The target is a class IV aminotransferase from Dyadobacter, or possibly one domain of it, and the binder is a nanobody of 123 residues. All structures and outcomes here come from computation, and none has been measured in a laboratory.

The target sequence: MLCLETICIENRELKNLSYHEARLNKTRRELWGYEDEWDLNALLKVPDHVTESMHKCRVVYSKGIDKIQWEPYSPRAIRKIRRVYDDEIDYRYKYDNRDALNTLFAQRGDADEILIIKNGLVTDSNYCNVAFFDGTRWLTPASPLLPGTRRAHLLDEGIIQTAEIRESDIAKFSRIRLFNAMVDWAHAATLDVSLIA

The starting nanobody: QVQLQESGGGLVQAGGSLRLSCAASGRISSNFVFGWFRQAPGKEREFVTAISYSGRSTNYADSVKGRFTISRDNAKNTAYLQMNSLKPEDTAVYYCAGLNPFPGGSRGDYDYWGQGTQVTVSS

The predicted pose of the binder on its target:
Amino acid sequence: MLCLETICIENRELKNLSYHEARLNKTRRELWGYEDEWDLNALLKVPDHVTESMHKCRVVYSKGIDKIQWEPYSPRAIRKIRRVYDDEIDYRYKYDNRDALNTLFAQRGDADEILIIKNGLVTDSNYCNVAFFDGTRWLTPASPLLPGTRRAHLLDEGIIQTAEIRESDIAKFSRIRLFNAMVDWAHAATLDVSLIA
Amino acid sequence: QVQLQESGGGLVQAGGSLRLSCAASGRISSNFVFGWFRQAPGKEREFVTAISYSGRSTNYADSVKGRFTISRDNAKNTAYLQMNSLKPEDTAVYYCAGLNPFPGGSRGDYDYWGQGTQVTVSS
């Protein structure tokens, strides 16, 4: 069993590294009982071939580092979201195996993304945490599938707040915003909730 | 690029069974997902079922649960859809679909579609 961290690189700089490090060290302790703590700043050096454009760094790990991959990244446009349902999905750690998420994502048809409903509650998209606008505040599901690193940062800064969000509550909000480690809050895809089918 | 070829469609009486096949060729990732969609006349294409590369994750539309079973043979890059207890409502063109994610990538060409195979269930 392997886990991964997906780290944004812009202008050859690793972004939010302290949040990725905290999650990685917590995962290794909780999932496998490893108590040594890694310093990602010491372990990761941006290779010379990485340009100033946006890149993704994938760190695949367990007891040790299995591999580190560096790839160009371009965000996809998101214009339509499809609801999908899975009451049994378990993604509480960022597993390298995405079998369950991939089969859900395959259900999107002509949509660009999915919104995963678990036991009647809104959780995550395939690639993102989500937040909903109620006219005053941005609210994020209290029980996501995976607590993302950017979600943690936005909560610490008070930009988003947690709430229990039922599927039936979606129509009470005006907007949904999808965000992850690669897509910052200011530039995150933001849609009218009517585009969630 | 990935190409998908369906086979096994036809005419069957209500209560009967059919088995569809979808052979994939080209560059297949170790995360490749097979899916089946269907489109009845005058309706939007709807999801039927999907199976992960490992075969351990499957999803079914509620309308087919308990009657349809998806499986795959990775040595042949082929998926199968066993359709039992067929109803006239199952009449549609059935499309094989594929999701071929590249590791770590936001690269295009995630979705591939076959040409479709007609399934007709007579009452």

Residues are numbered sequentially along each chain, without an antibody numbering scheme. The site comprises a helical stretch of the target from D99 to R108, neighbouring strands bearing L4, T6, K56 and R58, and loops that include Y73 to R76 and Y127.

At the start, the nanobody's CDR2 sits at one end of the helix, with S52, S54 and S57 around target D99 and N59 hydrogen bonded to target T103. V33 in CDR1 and the framework residues F37 and F47 lie farther along it. CDR3 reaches target F105, R108, Y73 and S74. Each candidate is compared with the incumbent, the best design so far, and mutations always refer to the nanobody.

The first candidate combines A50L in CDR2 with P103L in CDR3. A50 grazes target T103 and A106, and P103 grazes target E71. It ranks far lower, and the model cannot place it reliably on the target. Leucine may crowd the helix at position 50, or losing proline may loosen CDR3, but the pair does not separate these explanations.

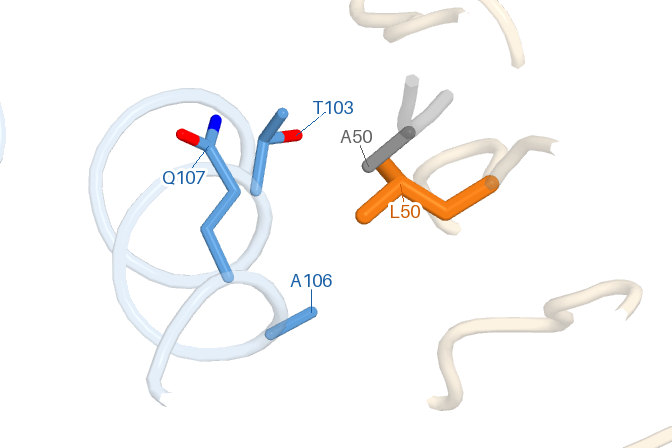
A50L near target T103, A106 and Q107, with the old side chain gray, the new one orange and target residues blue. Throughout, dashed lines are the polar contacts of just the one model drawn; the text goes by what most predictions agree on, which may be fewer bonds.

F102S and G104E both alter CDR3. F102 has no stable contact, and G104 only brushes target K56 and E71. This candidate ranks far higher and becomes the incumbent. E104 forms salt bridges with target K56 and R58, and both packs against and hydrogen bonds to target T6. S102 makes a backbone hydrogen bond with target Y127, while P101 and P103 also gain contacts. A carboxylate meeting two positive side chains is a persuasive explanation, although the serine may share the credit.

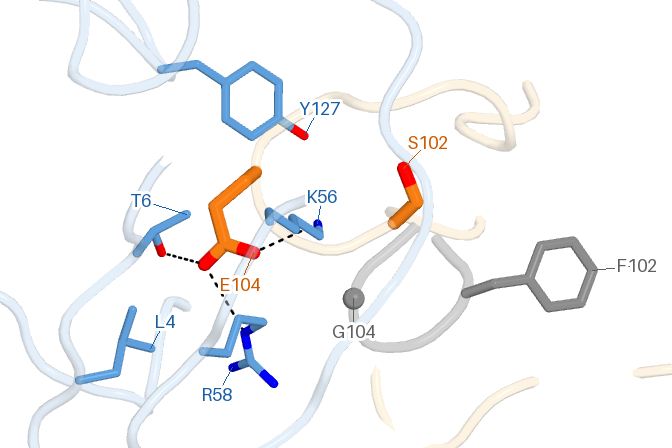
G104E and F102S with target T6, K56, R58 and Y127, the old binder superimposed on the new pose.

Next come F34M in CDR1, where phenylalanine makes no lasting contact, and L99N in CDR3, where leucine rests on target F105 and A106. The pair ranks higher, and both mutations are carried forward. M34 stays off the target and N99 merely skims target R108. Elsewhere, E104 adds packing on target K56 and a backbone hydrogen bond with target Y73, while other contacts go, including a salt bridge from D109 to target R76. The benefit may be indirect, through a resettling of CDR3.

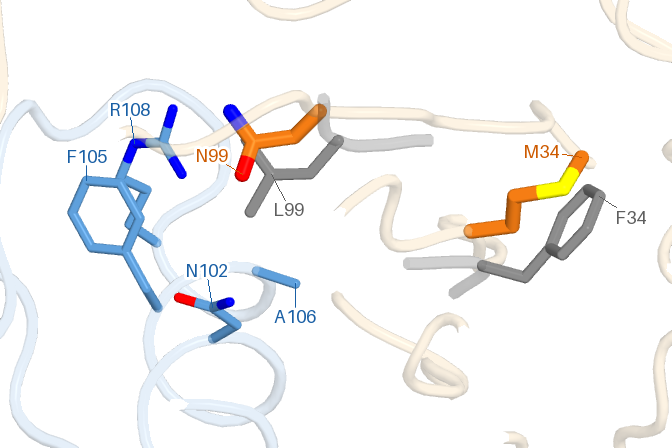
L99N and F34M with target N102, F105, A106 and R108.

S54N changes the CDR2 serine that hydrogen bonds to target D99, and D111A changes the CDR3 aspartate paired with target R108. Together they are expected to hurt badly, and no dependable pose emerges. Alanine cannot make the salt bridge, and asparagine may be too long to reproduce the serine's bond. Either loss could be responsible.

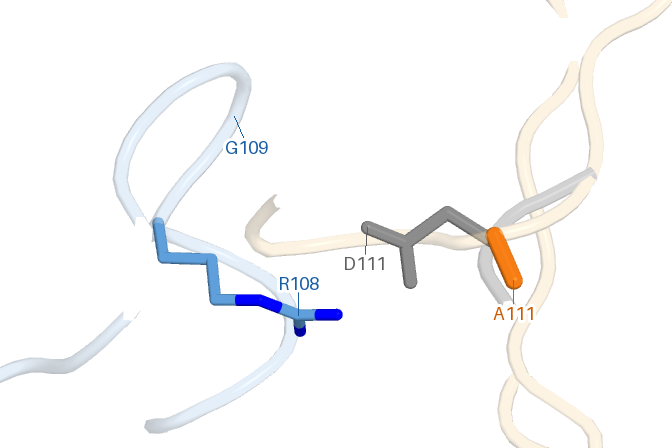
D111A beside target R108 and G109, overlaid on the incumbent's pose.

Now consider V33R with P101A. V33 lies against target N102, and P101 in CDR3 against target N102 and F105. The candidate ranks much lower, with its position on the target uncertain. Both original residues are compact and nonpolar, so a long, charged arginine may not fit, while alanine gives up some of proline's surface and rigidity.

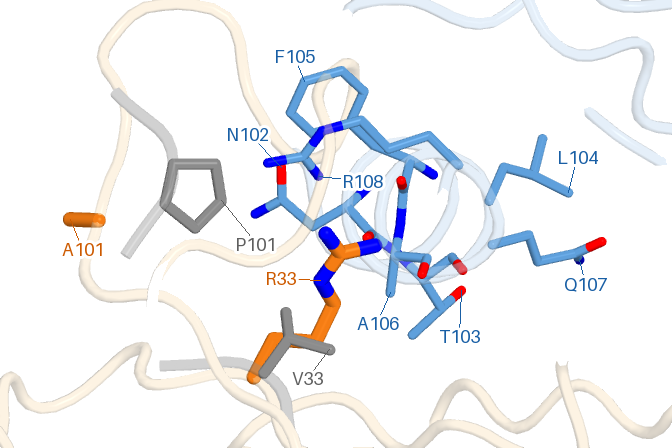
P101A and V33R along target N102 to R108, overlaid on the incumbent's pose.

Another candidate pairs S57K with S106L. S57 packs against target D99, while S106 in CDR3 lightly touches target K56, Y73, S74 and R76. It falls far below the incumbent and has no convincing docked arrangement. Lysine near an aspartate looks attractive on paper, but opposite charges need suitable geometry, and either larger side chain may be hard to accommodate.

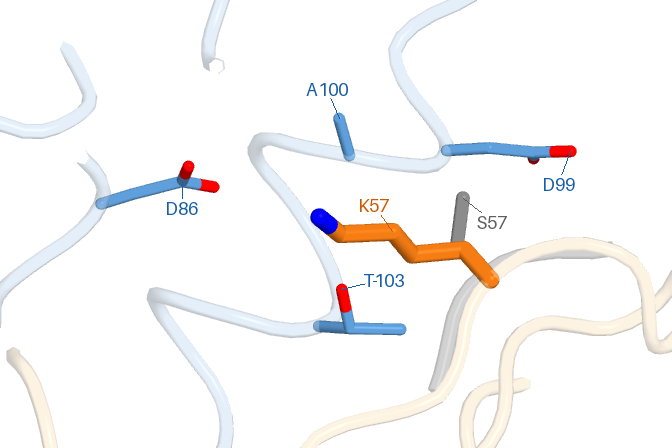
S57K near target D99, A100 and T103, overlaid on the incumbent's pose.

S102Y and E104G revisit CDR3. S102 has its backbone bond with target Y127, and E104 engages target T6, K56, R58 and Y73. The ranking drops steeply, and the binding mode becomes unclear. Glycine cannot supply the glutamate's salt bridges, which is the likeliest cause. However, this pair also restores an aromatic ring at position 102, so the glutamate's contribution is not isolated.

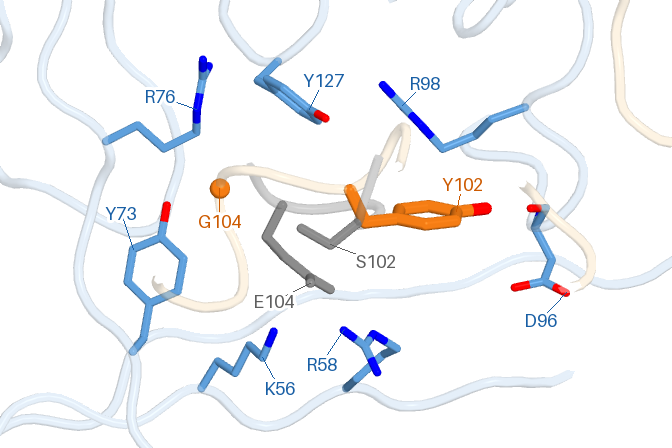
E104G and S102Y with target K56, R58, Y73 and Y127, overlaid on the incumbent's pose.

S102K takes the same serine at target Y127 and accompanies G105Q, at a glycine whose backbone hydrogen bonds to target Y73. These are expected to hurt severely, and the model settles on no trustworthy complex. Glycine permits backbone angles that glutamine disfavors, and lysine brings positive charge toward an already basic region. Both are plausible causes.

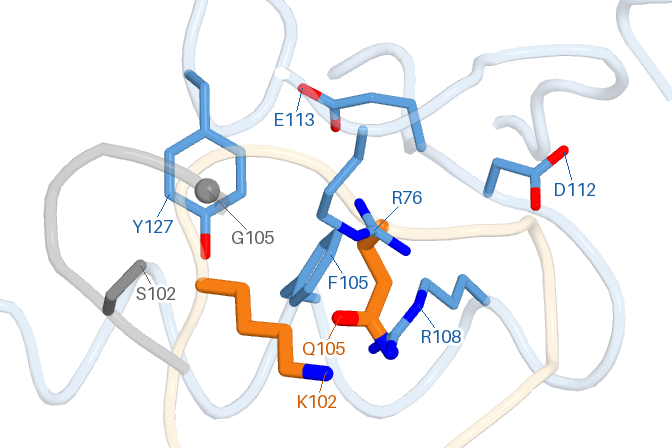
G105Q and S102K with target R76, F105, R108 and Y127, overlaid on the incumbent's pose.

With S57R and D111E, the residues replaced are the serine against target D99 and the aspartate bridging to target R108. This candidate ranks far lower and cannot be placed with confidence. Glutamate keeps the charge but adds a carbon, which may misalign the bridge. Alternatively, position 57 may lack room for a long basic residue, as the lysine candidate also suggests.

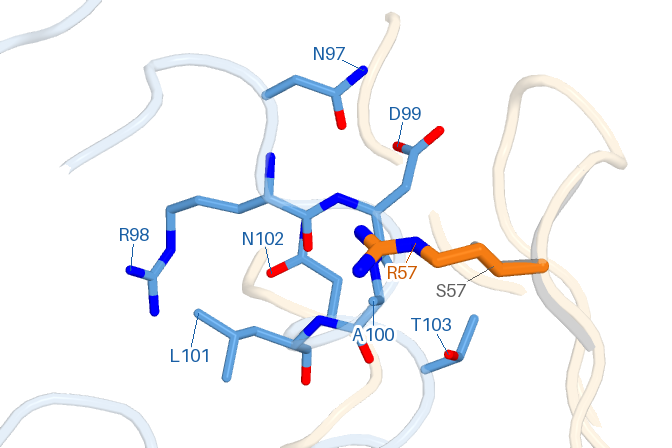
S57R beside target N97 to T103, overlaid on the incumbent's pose.

N100H is a single mutation at a CDR3 residue with no persistent target contact. It is expected to hurt greatly, leaving no reliable pose. No direct contact explains this. Asparagine often supports a loop through internal hydrogen bonds, and histidine may disturb such a role.

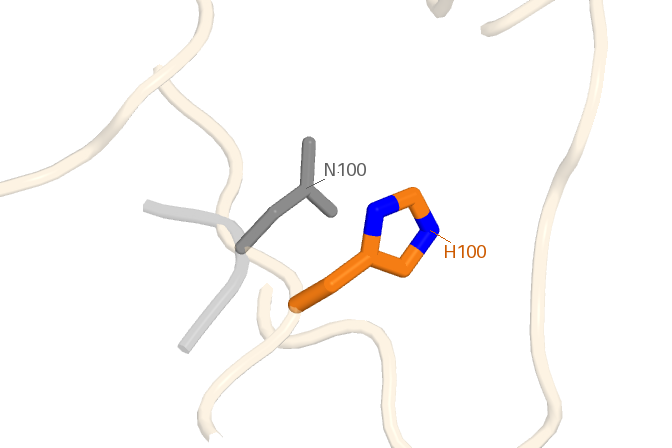
N100H, with no target residue close enough to draw.

G108D changes another CDR3 residue that does not regularly touch the target. The candidate ranks lower. D108 makes no stable contact either, and S57 gains a hydrogen bond to target T103. The contacts do not account for the decline, though the loop may need glycine's flexibility here.

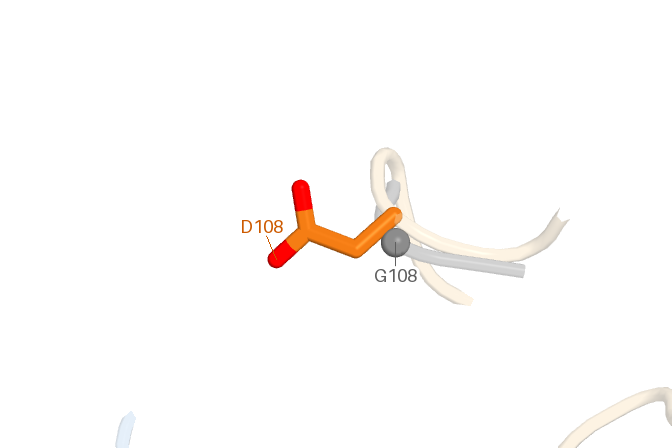
G108D, with no target residue within drawing range.

Y110Q replaces a CDR3 tyrosine that likewise has no steady partner on the target. It ranks higher and becomes the incumbent. Q110 also stays clear, but F47 now packs against target A106 and S106 against target Y73. This mutation stands alone, so the gain is its own, perhaps because removing the ring lets neighbouring residues sit closer to the target.

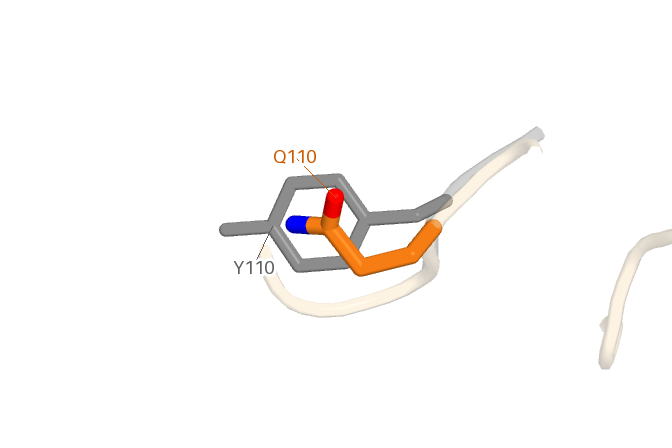
Y110Q, with no target residue near enough to show.

S106Q lengthens the serine that now rests on target Y73. The ranking is essentially unchanged, so the incumbent stays. Q106 keeps that contact and hydrogen bonds to the backbone of target P72, but F47 loses its packing on target A106, and E104 its packing on target Y73. The gain and losses seem to cancel.

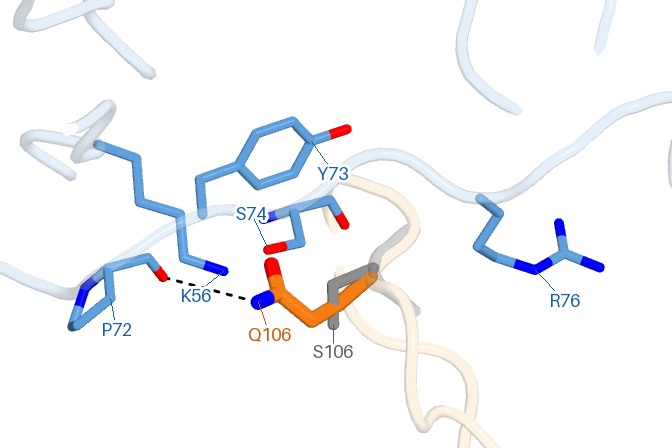
S106Q among target K56, P72, Y73, S74 and R76.

R56T alters a CDR2 arginine that grazes target N97, while S102L alters the serine bonded to target Y127. The pair is expected to hurt. T56 gains a hydrogen bond to target D99, and L102 keeps the backbone bond, showing that this bond does not require serine. However, P103 leaves target R58, G105 trades its bond with target Y73 for one with target R76, and F47 leaves target A106. This rearrangement may cost more than the new contacts provide.

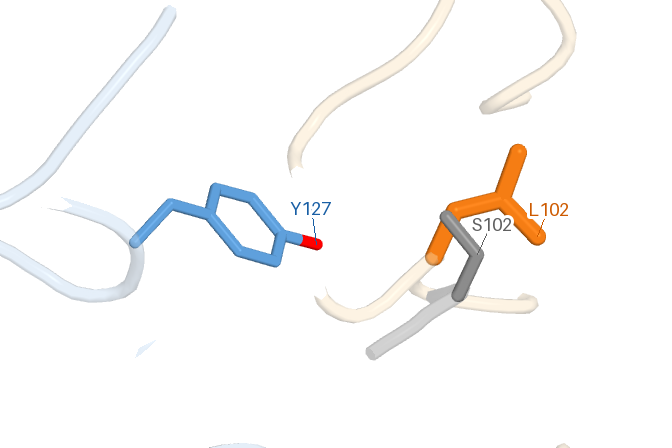
S102L beside target Y127.

I51H and P103K change a CDR2 isoleucine that brushes target T103 and the proline packed against target R58. The candidate ranks well below the incumbent, a large drop. H51 remains a marginal contact. K103 makes a backbone hydrogen bond with target K56 but puts positive charge close to target R58. D109 regains its salt bridge with target R76, while N59 loses its hydrogen bond to target T103. Repulsion and the loss of proline are likely contributors, though histidine may also disturb CDR2.

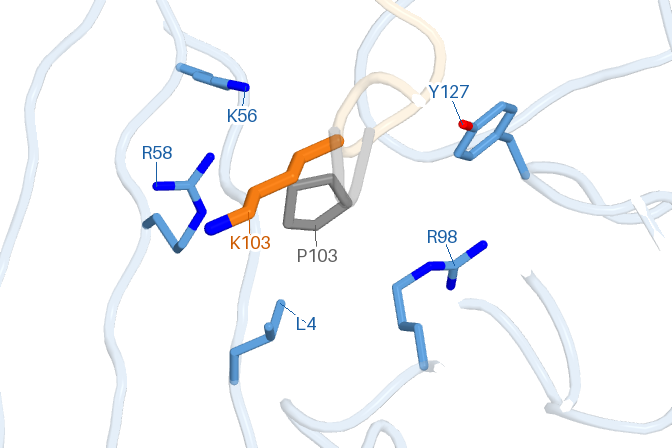
P103K with target L4, K56, R58, R98 and Y127.

P101N and P103Y replace the proline on target N102 and F105 and the proline on target R58. They are expected to hurt substantially. N101 keeps only the contact with target N102, and Y103 scarcely reaches target K56. E104 stops packing on target K56, and G105 again shifts its bond from target Y73 to R76. Every candidate lacking either proline ranks far lower, consistent with their shaping the loop, although neither is ever mutated alone.

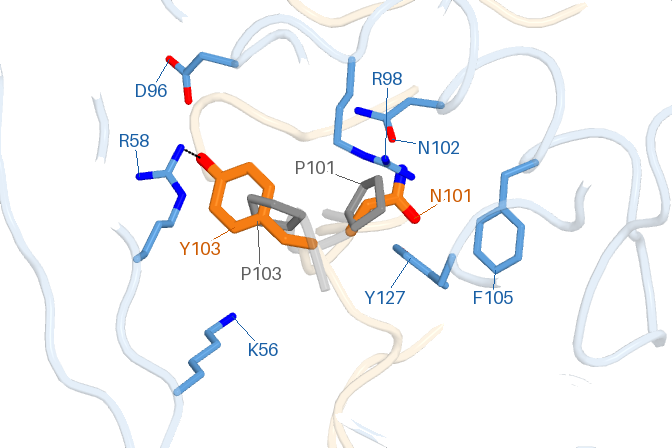
P103Y and P101N with target K56, R58, N102, F105 and Y127.

The best design overall carries F34M, L99N, F102S, G104E and Y110Q. It ranks far higher than the start, and its interface is predicted with confidence.

Its sequence: QVQLQESGGGLVQAGGSLRLSCAASGRISSNFVMGWFRQAPGKEREFVTAISYSGRSTNYADSVKGRFTISRDNAKNTAYLQMNSLKPEDTAVYYCAGNNPSPEGSRGDQDYWGQGTQVTVSS

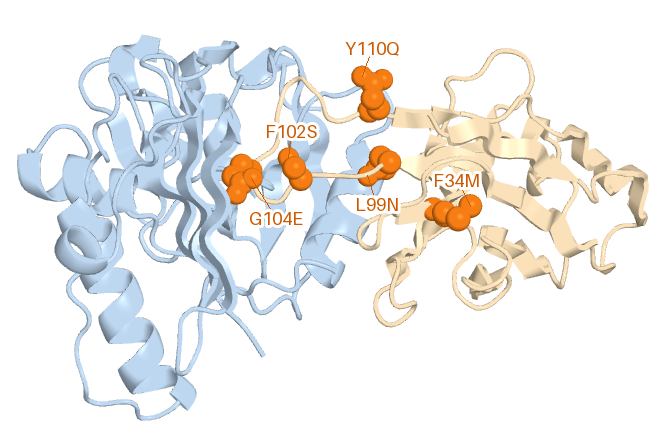
The final complex, with the target pale blue, the binder pale orange and side chains that differ from the start as orange spheres.

The predictions favor a binder that presents acidic side chains to this target's basic residues: E104 to target K56, R58 and T6, and D111 to target R108. Around E104, they favor prolines at 101 and 103, serine at 102 and glycine at 105, with backbone hydrogen bonds to the target loops. Along the helix, the preferred design keeps small serines at target D99, N59 at target T103, compact V33 at target N102, and the aromatic F37 and F47 near the far end. Much of this evidence comes from paired mutations, so individual preferences remain tentative.

Binder position 106 accepts serine or glutamine, and glutamine is favored over tyrosine at 110. The predictions argue against long basic residues at 33, 57, 102 and 103, and against removing the prolines or the two acidic anchors. They also favor keeping N100 and G108, which make no steady target contact but may hold CDR3 in the shape this surface needs.